The target was a bacterial PemK-like protein with the sequence: MRRDFRLPEWDEQHLNGRGLPWETIVDGKQRCLLVHDWALPEGYNHPKVSALLLIPSAYPEAALDMVYFRPDLQRSDGKKIPAVSNHSVAGEPWQRWSRHYTSANPWRVGVDDISTHLTLVDHWLAREFDR

The starting design was a 73-residue minibinder with the sequence: SPSFFLSANGNGALSDEELQAYLEYRKREKQEIKEFLRANGVPEEEVKRIMREGNVSPSFLESIRAARAAAAQ

Predicted starting complex, target first:
């Protein structure tokens, strides 16, 4: 597992506590957090996926945004997942989910971190089936 | 409470209520740590740095309490 850069100590402790393999990778100027073996709810074409977050240099003051999955996720019922696209990150294709913080659920400096963002990612995965 | 997040993610489903509960838990936890640091004489600029770096382990917090106790003697 690569450790190309350090996350805030709190985040590293949180990730270690999850018991999933995780990596930090620098790809050119991009700082990436990869979390492997991320469990998916029923209804996707895979039981597990790798998740990738882009980590801005000013994180945690700068917000996290979106999430990237590998391999590509599809709904088993054939309905399309909206606002997804293919992006190359670290020499591999990743499926980007365009999901954002909003005025109703903003990034809160001093509160939000990798743990709250990953919790929001799980929420995005689950709510997809409310369509 | 440390396992709340892991349990929710282990099922792969997360309701709106579970999301909001986790966000409120994290907010309260971080507020309490900031208040603890301020009460033990840590200057505000250092509080901001500590929270940014996330160096808030139980052993670190106990070291802050111990240093205050020693200085008060």

The site combined the target's helical face from Ser115 to His123, the preceding loop bearing Val111 and Asp113, and a patch around Trp10. The binder laid its second helix along that face and loop, while the end of its third helix approached the target's Glu9 and Trp10. All structures and binding effects described here are computed estimates, presumably reasonable but never measured. Each trial mutated the best binder so far, called the incumbent.

In trial 1, the predicted affinity of the Phe5Trp and Lys30Ile variant sank far below that of the starting design. Binder Phe5 had rested against the target's His14, Arg18 and Ser115. Binder Lys30 had lain against target Trp10 and Val111, hydrogen-bonded to the Val111 backbone and formed a salt bridge with Asp113. Isoleucine can supply neither polar interaction, a plausible cost, but the variant could not be placed reliably and neither mutation was tested alone.

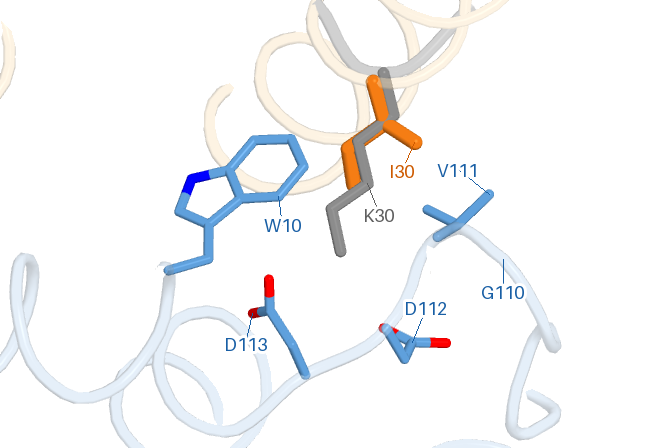
Lys30Ile is laid onto the earlier pose near target Trp10, Val111 and Asp113, with the old side chain gray, the new one orange and target residues blue. Throughout, dashed lines are the polar contacts of just the one model drawn; the discussion ignores those that don't recur across predictions.

After Glu53Asp in trial 2, the binder was predicted to hold the target much more loosely than the incumbent did. The shorter side chain kept its charge, and the backbone kept its hydrogen bond to the backbone of target Glu9. Elsewhere, binder Asp16 stopped packing against target His123, but the contacts did not explain so large a loss.

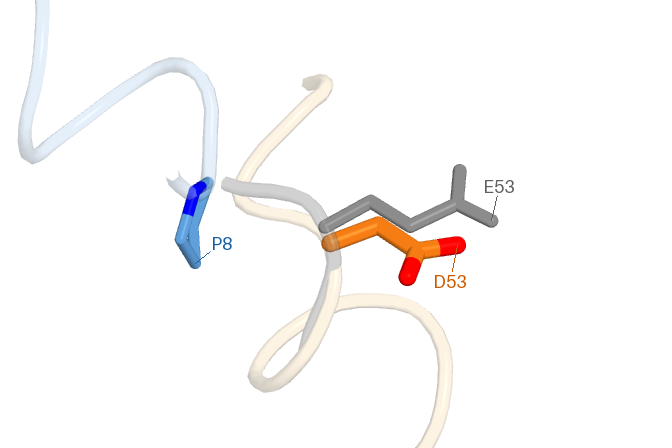
Glu53Asp is shown beside target Pro8.

For Glu29Gln with Glu53Lys, in trial 3, the forecast was a large loss of affinity. Binder Glu29 had no steady partner, and Glu53 had bonded to target Glu9 only through its backbone. No dependable bound structure emerged, leaving the cause unclear, although the previous trial also suggested that position 53 was sensitive.

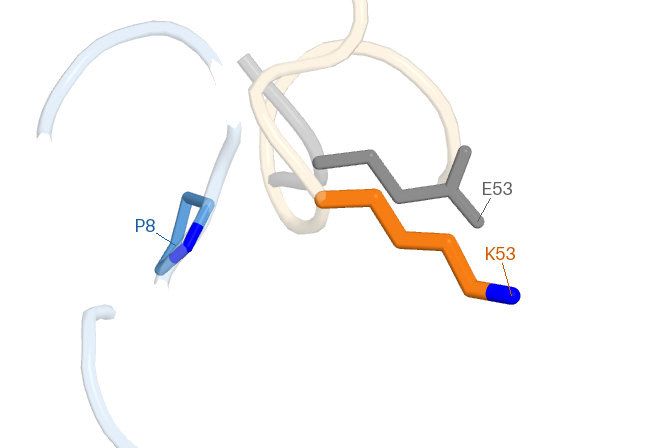
Glu53Lys is shown beside target Pro8.

In trial 4, the Gly54Trp variant's modelled affinity fell far below the incumbent's. Binder Gly54, in the loop after the third helix, had made a main-chain hydrogen bond with the backbone of target Trp10. Glycine permits close approach and unusual backbone angles, and a bulky indole probably interfered with one or both. The variant had no well-defined position on the target.

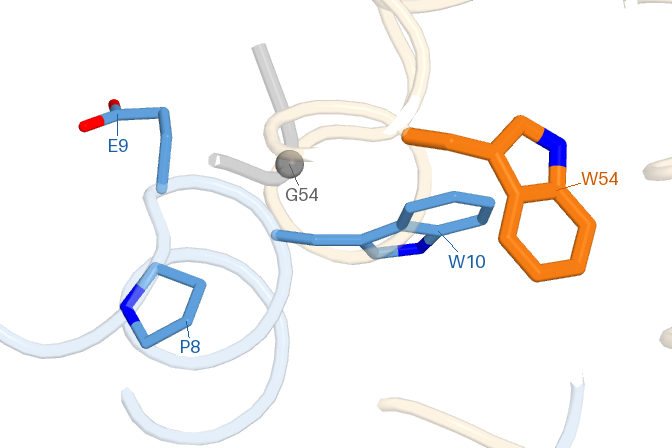
Gly54Trp is laid onto the earlier pose near target Pro8, Glu9 and Trp10.

After Leu6Gln, Lys27Arg, Lys30Ile and Gly54Glu in trial 5, the binder's expected grip was much weaker than the incumbent's. Binder Leu6 had made no steady contact, while Lys27 had leaned on target Val111. Removing the binder's Lys30 charge or its flexible Gly54 could each have mattered, but the new complex was too uncertain to interpret.

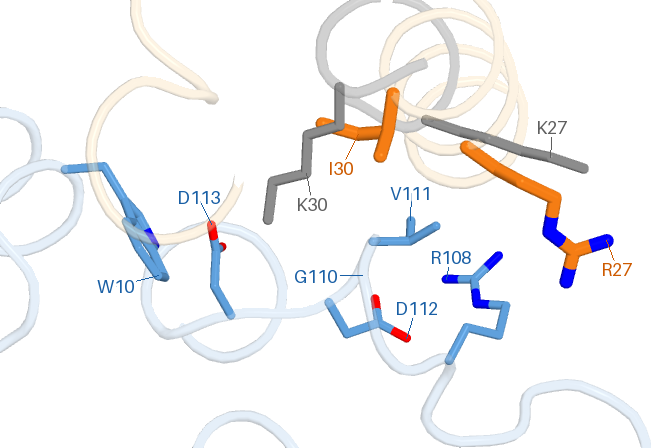
Lys30Ile and Lys27Arg are shown with target Trp10, Arg108, Val111 and Asp113.

The prediction for Leu23Arg, in trial 6, was a gain in affinity. Leucine on the binder's second helix had simply packed against target Thr116. Arginine kept that contact and reached the target's loop, hydrogen-bonding to Asn105 and the Pro106 backbone and forming a salt bridge with Asp112. These bonds apparently outweighed the like charge of target Arg108, which lay near both Arg23 and Lys27 of the binder. Binder Gln20 and Glu24 also engaged target Asn105 and Arg108, respectively, while binder Arg26 lost its hydrogen bond to target Ser115. This variant became the incumbent.

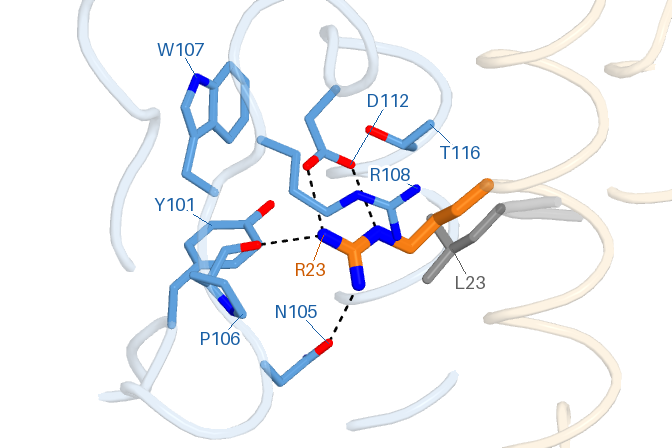
Leu23Arg is shown with target Asn105, Pro106, Arg108, Asp112 and Thr116.

Trial 7 combined Asp16Tyr, Arg23Leu, Arg52Glu and Glu53Met, and computed affinity dropped far below the incumbent's. The binder gave up its new arginine network and the aspartate that had bonded to target His123. Its position 52, previously against target Glu61, became acidic, and its sensitive position 53 changed again. Any of these could have contributed, and no reliable complex was obtained.

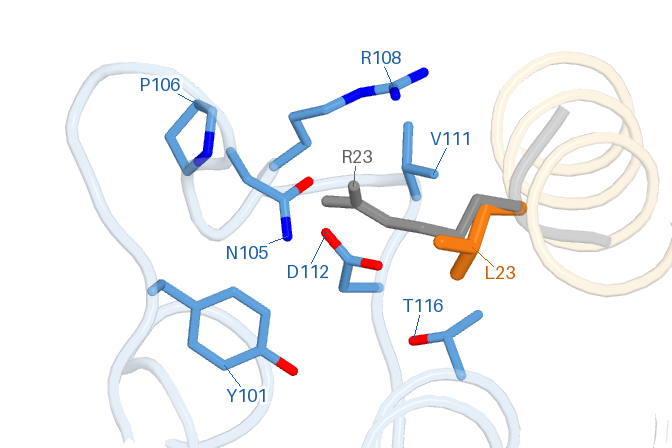
Arg23Leu is laid onto the earlier pose near target Asn105, Asp112 and Thr116.

After Gly10Thr, Asn11Tyr, Leu19Phe and Lys30Glu in trial 8, the predicted hold was far looser than the incumbent's. Binder Gly10 had grazed target Asp122, Asn11 had touched target Ala39, and Leu19 had nestled among the target's Thr119, Leu120 and His123. The variant's placement was uncertain, but glutamate at position 30 would have faced target Asp113, plausibly turning attraction into repulsion.

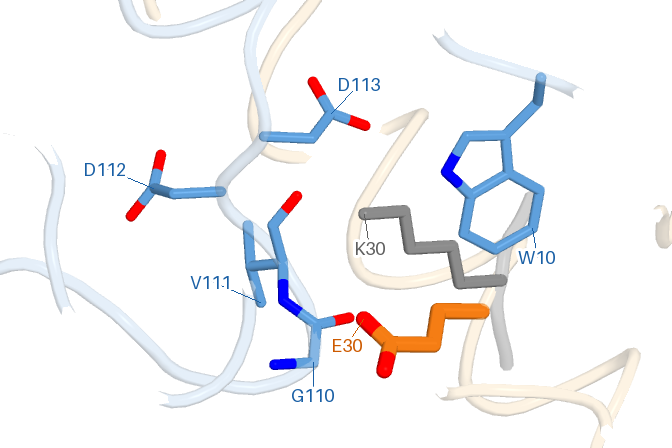
Lys30Glu is laid onto the earlier pose near target Trp10, Val111 and Asp113.

For Asn9Arg with Leu14Ile, in trial 9, the calculation pointed to a gain in affinity. Binder position 9 only brushed target Arg18, before and after. In the binder's loop, Ile14 kept leucine's packing against target Thr119 and Asp122 and its backbone bond to His123, and now packed against that histidine too. The branched side chain may have fitted better, although binder Asp16 lost its bond to target His123 and binder Tyr22 its packing against target Thr119. Both mutations were carried forward.

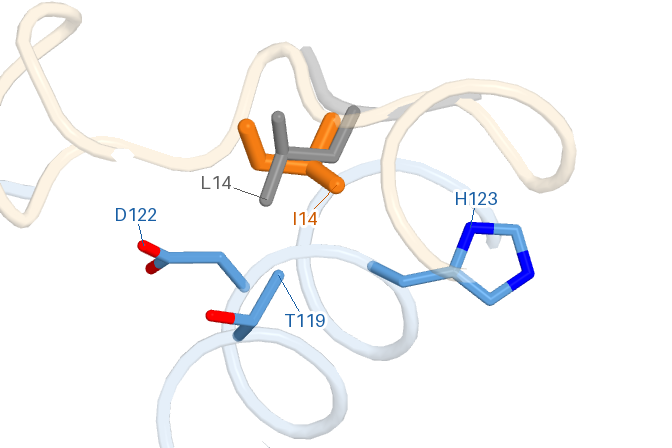
Leu14Ile is shown with target Thr119, Asp122 and His123.

In trial 10, the Lys30Pro variant's predicted affinity sank far beneath the incumbent's. Proline could not replace lysine's bonds to target Asp113 and the Val111 backbone, and it probably also distorted the binder's second helix. With no trustworthy bound structure, the two effects could not be separated.

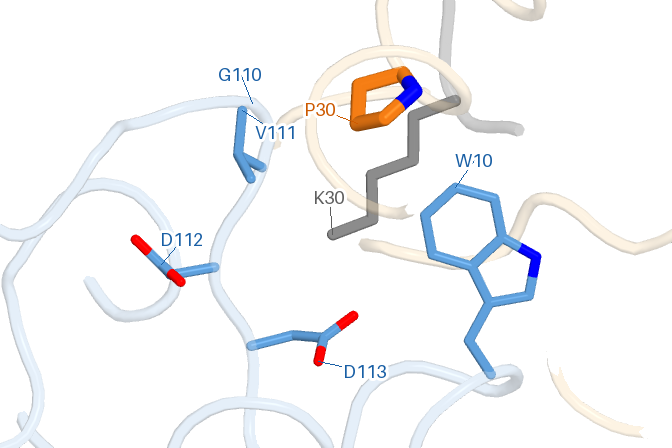
Lys30Pro is laid onto the earlier pose near target Trp10, Val111 and Asp113.

After Leu19Val, Arg23Ile, Glu24Gln and Arg26Ser in trial 11, the binder was expected to hold on far less tightly. Binder Glu24 had by then only skimmed target Arg108, but Arg23 and Arg26 had formed salt bridges with the target's Asp112 and Asp113. Losing those charges while shrinking the binder's Leu19 may explain why no clear binding arrangement emerged.

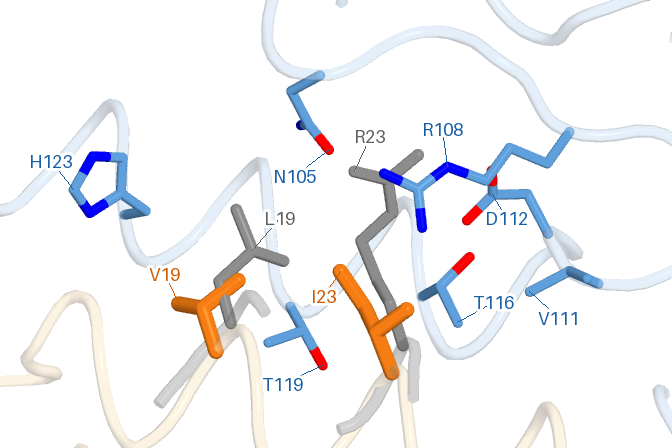
Arg23Ile and Leu19Val are shown with target Asn105, Asp112, Thr119 and His123.

Trial 12 introduced Phe5Leu, Lys34Arg, Glu46Arg and Asn55Lys, and the forecast was improved affinity. Binder positions 5 and 46 had no steady contact in either incumbent or variant. Arg34 hydrogen-bonded to the backbone of target Gly110, where the shorter lysine had found no lasting partner, and Lys55 packed against target Glu9, which asparagine had scarcely reached. Binder Tyr22 regained target Thr119, while binder Arg23 exchanged packing against target Thr116 for Asn105 and added a backbone bond to target Arg108. Longer, basic side chains plausibly suited these carbonyl and acidic surroundings, but no single mutation could be credited. All four entered the incumbent.

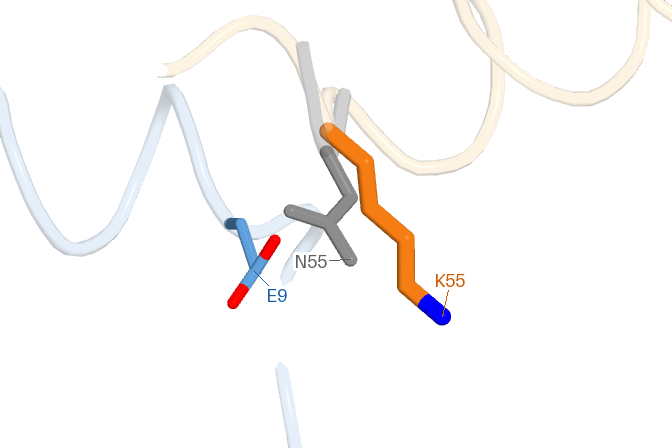
Asn55Lys is shown beside target Glu9.

With Gly10Leu, Leu19Asn, Arg23Ser and Gly54Asn in trial 13, modelled affinity fell far below the incumbent's. The binder's Gly10 and Gly54 had bonded backbone to backbone with target Ala39 and Trp10, respectively. The variant replaced both, made a hydrophobic contact polar and removed the arginine serving target Asp112. It could not be positioned with confidence, and the loss probably had several causes.

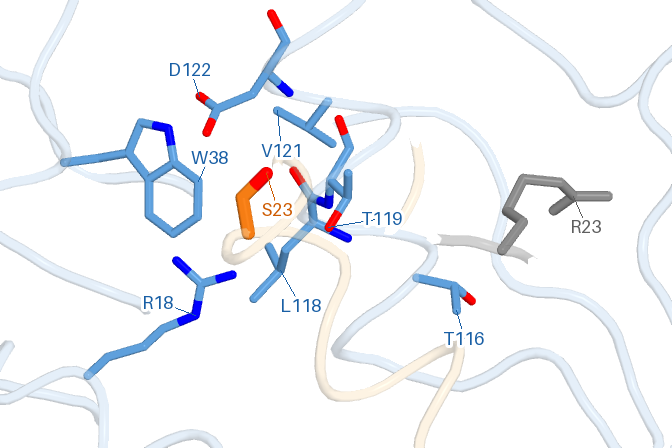
Arg23Ser is laid onto the earlier pose, with target Arg18, Trp38, Thr116 and Thr119 among the residues drawn.

After Gln31Glu in trial 14, the binder was predicted to hold on about as tightly as the incumbent. Although it lay on the binder's second helix, position 31 made no steady target contact with either side chain, which probably explained the tolerance for added charge. The mutation was not kept.

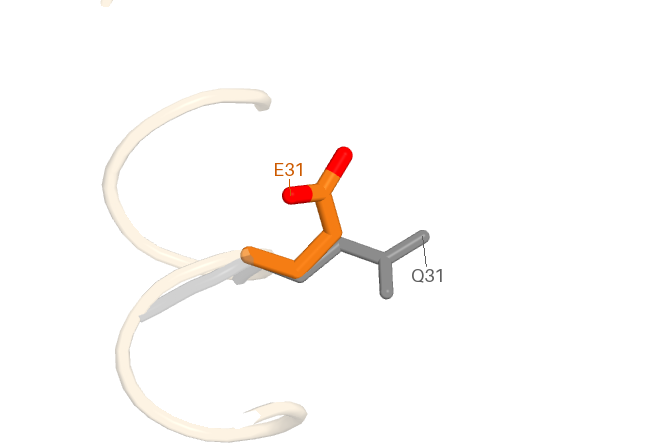
Gln31Glu is shown with no target residue close enough to draw.

For Arg68Asn, in trial 15, the prediction was no real difference in affinity. This position on the binder's fourth helix engaged the target in neither form. Binder Arg23 lost its packing against target Asn105 at no evident cost, and the incumbent stood.

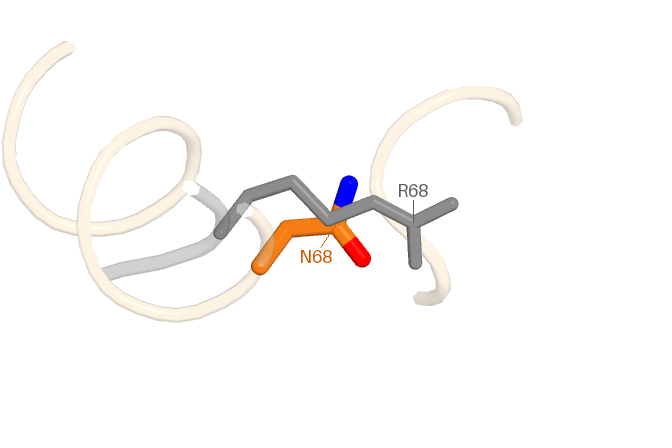
Arg68Asn is shown with no target residue near enough to include.

Trial 16 combined Gly10Val, Ala13Phe, Gln20Glu and Arg26Ile, and expected affinity ended far below the incumbent's. Binder Gly10 and Gln20 had bonded to target Ala39 and Asn105, and binder Ala13 had grazed target Ala126. Binder Arg26 had packed against the target's Trp10 and Thr116 while bonding to its Asp113 and Ser115. The binder shifted, none of the new residues made steady contact, and its Arg23 and Lys30 lost some interactions too, suggesting widespread disruption.

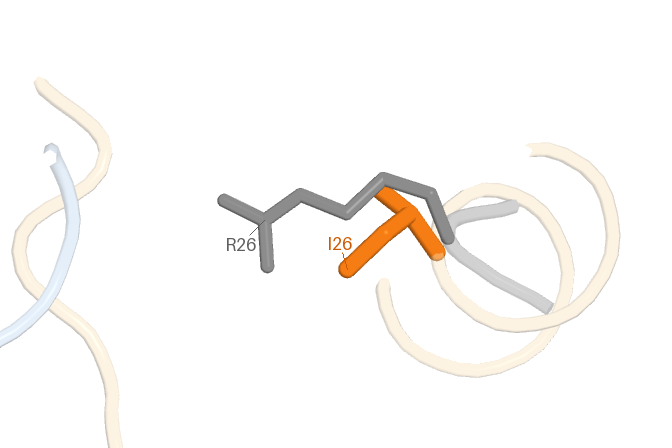
Arg26Ile is shown with the old binder laid onto the new pose and no target residue close enough to draw.

After Arg23Glu, Ile33Val, Glu53Asp and Val56Leu in trial 17, the computed hold was much looser than the incumbent's. Binder Ile33 and Val56 had both touched target Trp10, and glutamate at position 23 would probably have repelled target Asp112. Glu53Asp had already been very costly alone, however, and the uncertain complex left each mutation's share unresolved.

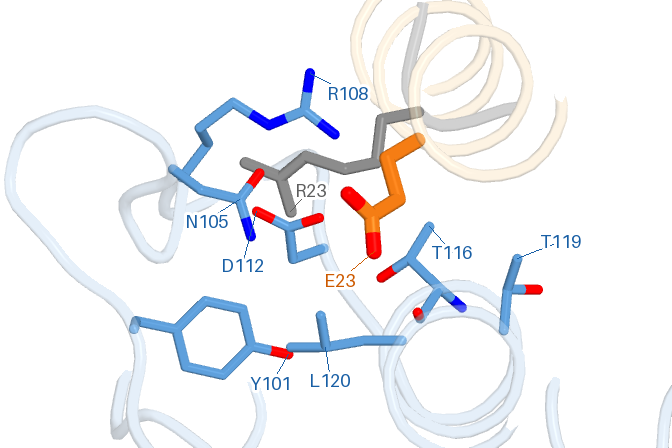
Arg23Glu is laid onto the earlier pose near target Asn105, Arg108 and Asp112.

The forecast for Val56Ser, in trial 18, was essentially unchanged affinity. Serine in this binder loop still lay against target Trp10, suggesting that valine's hydrophobic bulk was dispensable. Binder Arg23 traded some loop contacts for target Thr116, and binder Arg26 left target Trp10. The incumbent kept its valine.

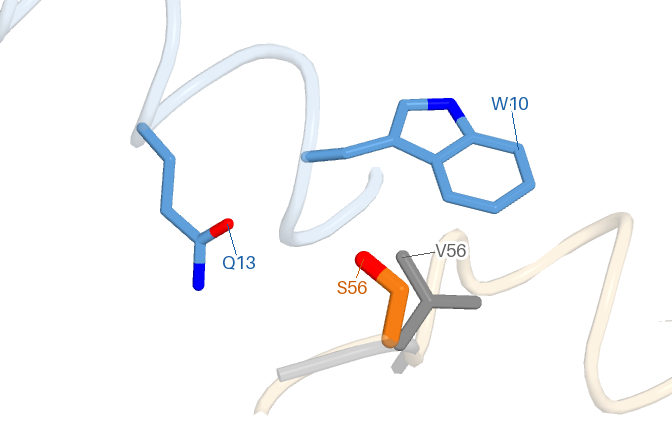
Val56Ser is shown with target Trp10 and Gln13.

In trial 19, the predicted affinity of the Arg9Asn and Val56Ser variant stayed about level with the incumbent's. Binder position 9 exchanged a backbone hydrogen bond to target Arg18 for glancing contacts with the target's Arg18, Leu20 and Ala39, while Ser56 again met target Trp10. Since Val56Ser alone had been neutral, binder Arg9 appeared to add little in this background. Neither mutation was retained.

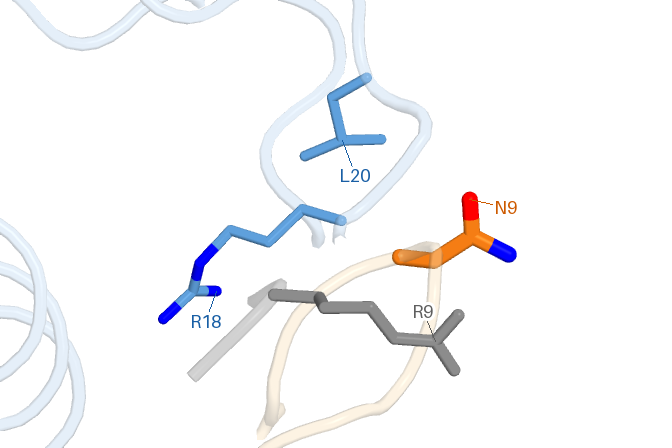
Arg9Asn is shown near target Arg18 and Leu20, with the old binder laid onto the new pose.

The best design was therefore that of trial 12, carrying Phe5Leu, Asn9Arg, Leu14Ile, Leu23Arg, Lys34Arg, Glu46Arg and Asn55Lys. Its interface was modelled with confidence, and it was predicted to bind far better than the starting design.

Its sequence was: SPSFLLSARGNGAISDEELQAYREYRKREKQEIREFLRANGVPEERVKRIMREGKVSPSFLESIRAARAAAAQ

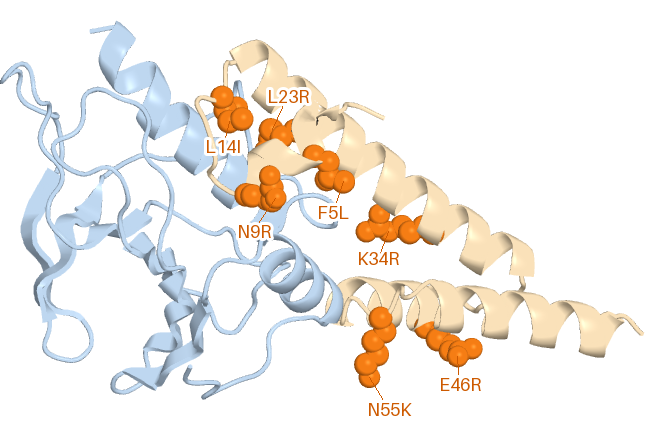
The whole final complex is shown with the target pale blue, the binder pale orange and the side chains that differ from the start as orange spheres.

Against this target, the predictions favored a binder helix presenting long, basic side chains to the target's Asp112, Asp113 and neighboring backbone carbonyls. Binder Arg23 had the clearest support, with Arg26, Lys30 and Arg34 continuing the row. Beside them, the favored design packed hydrophobic or aromatic side chains, Ile14, Leu19 and Tyr22, along the target helix from Ser115 to His123. It surrounded target Trp10 with residues including Lys30 and Ile33, set Lys55 against target Glu9, and kept glycines at positions 10 and 54, where the two backbones met.

The predictions tolerated the substitutions tried at binder positions 9, 31 and 68, as well as serine at 56. They argued against shortening Glu53, adding bulk at Gly54 or placing proline at 30 and, on the less direct evidence of combined mutations, against neutralizing or reversing the positive charges at 23, 26 and 30.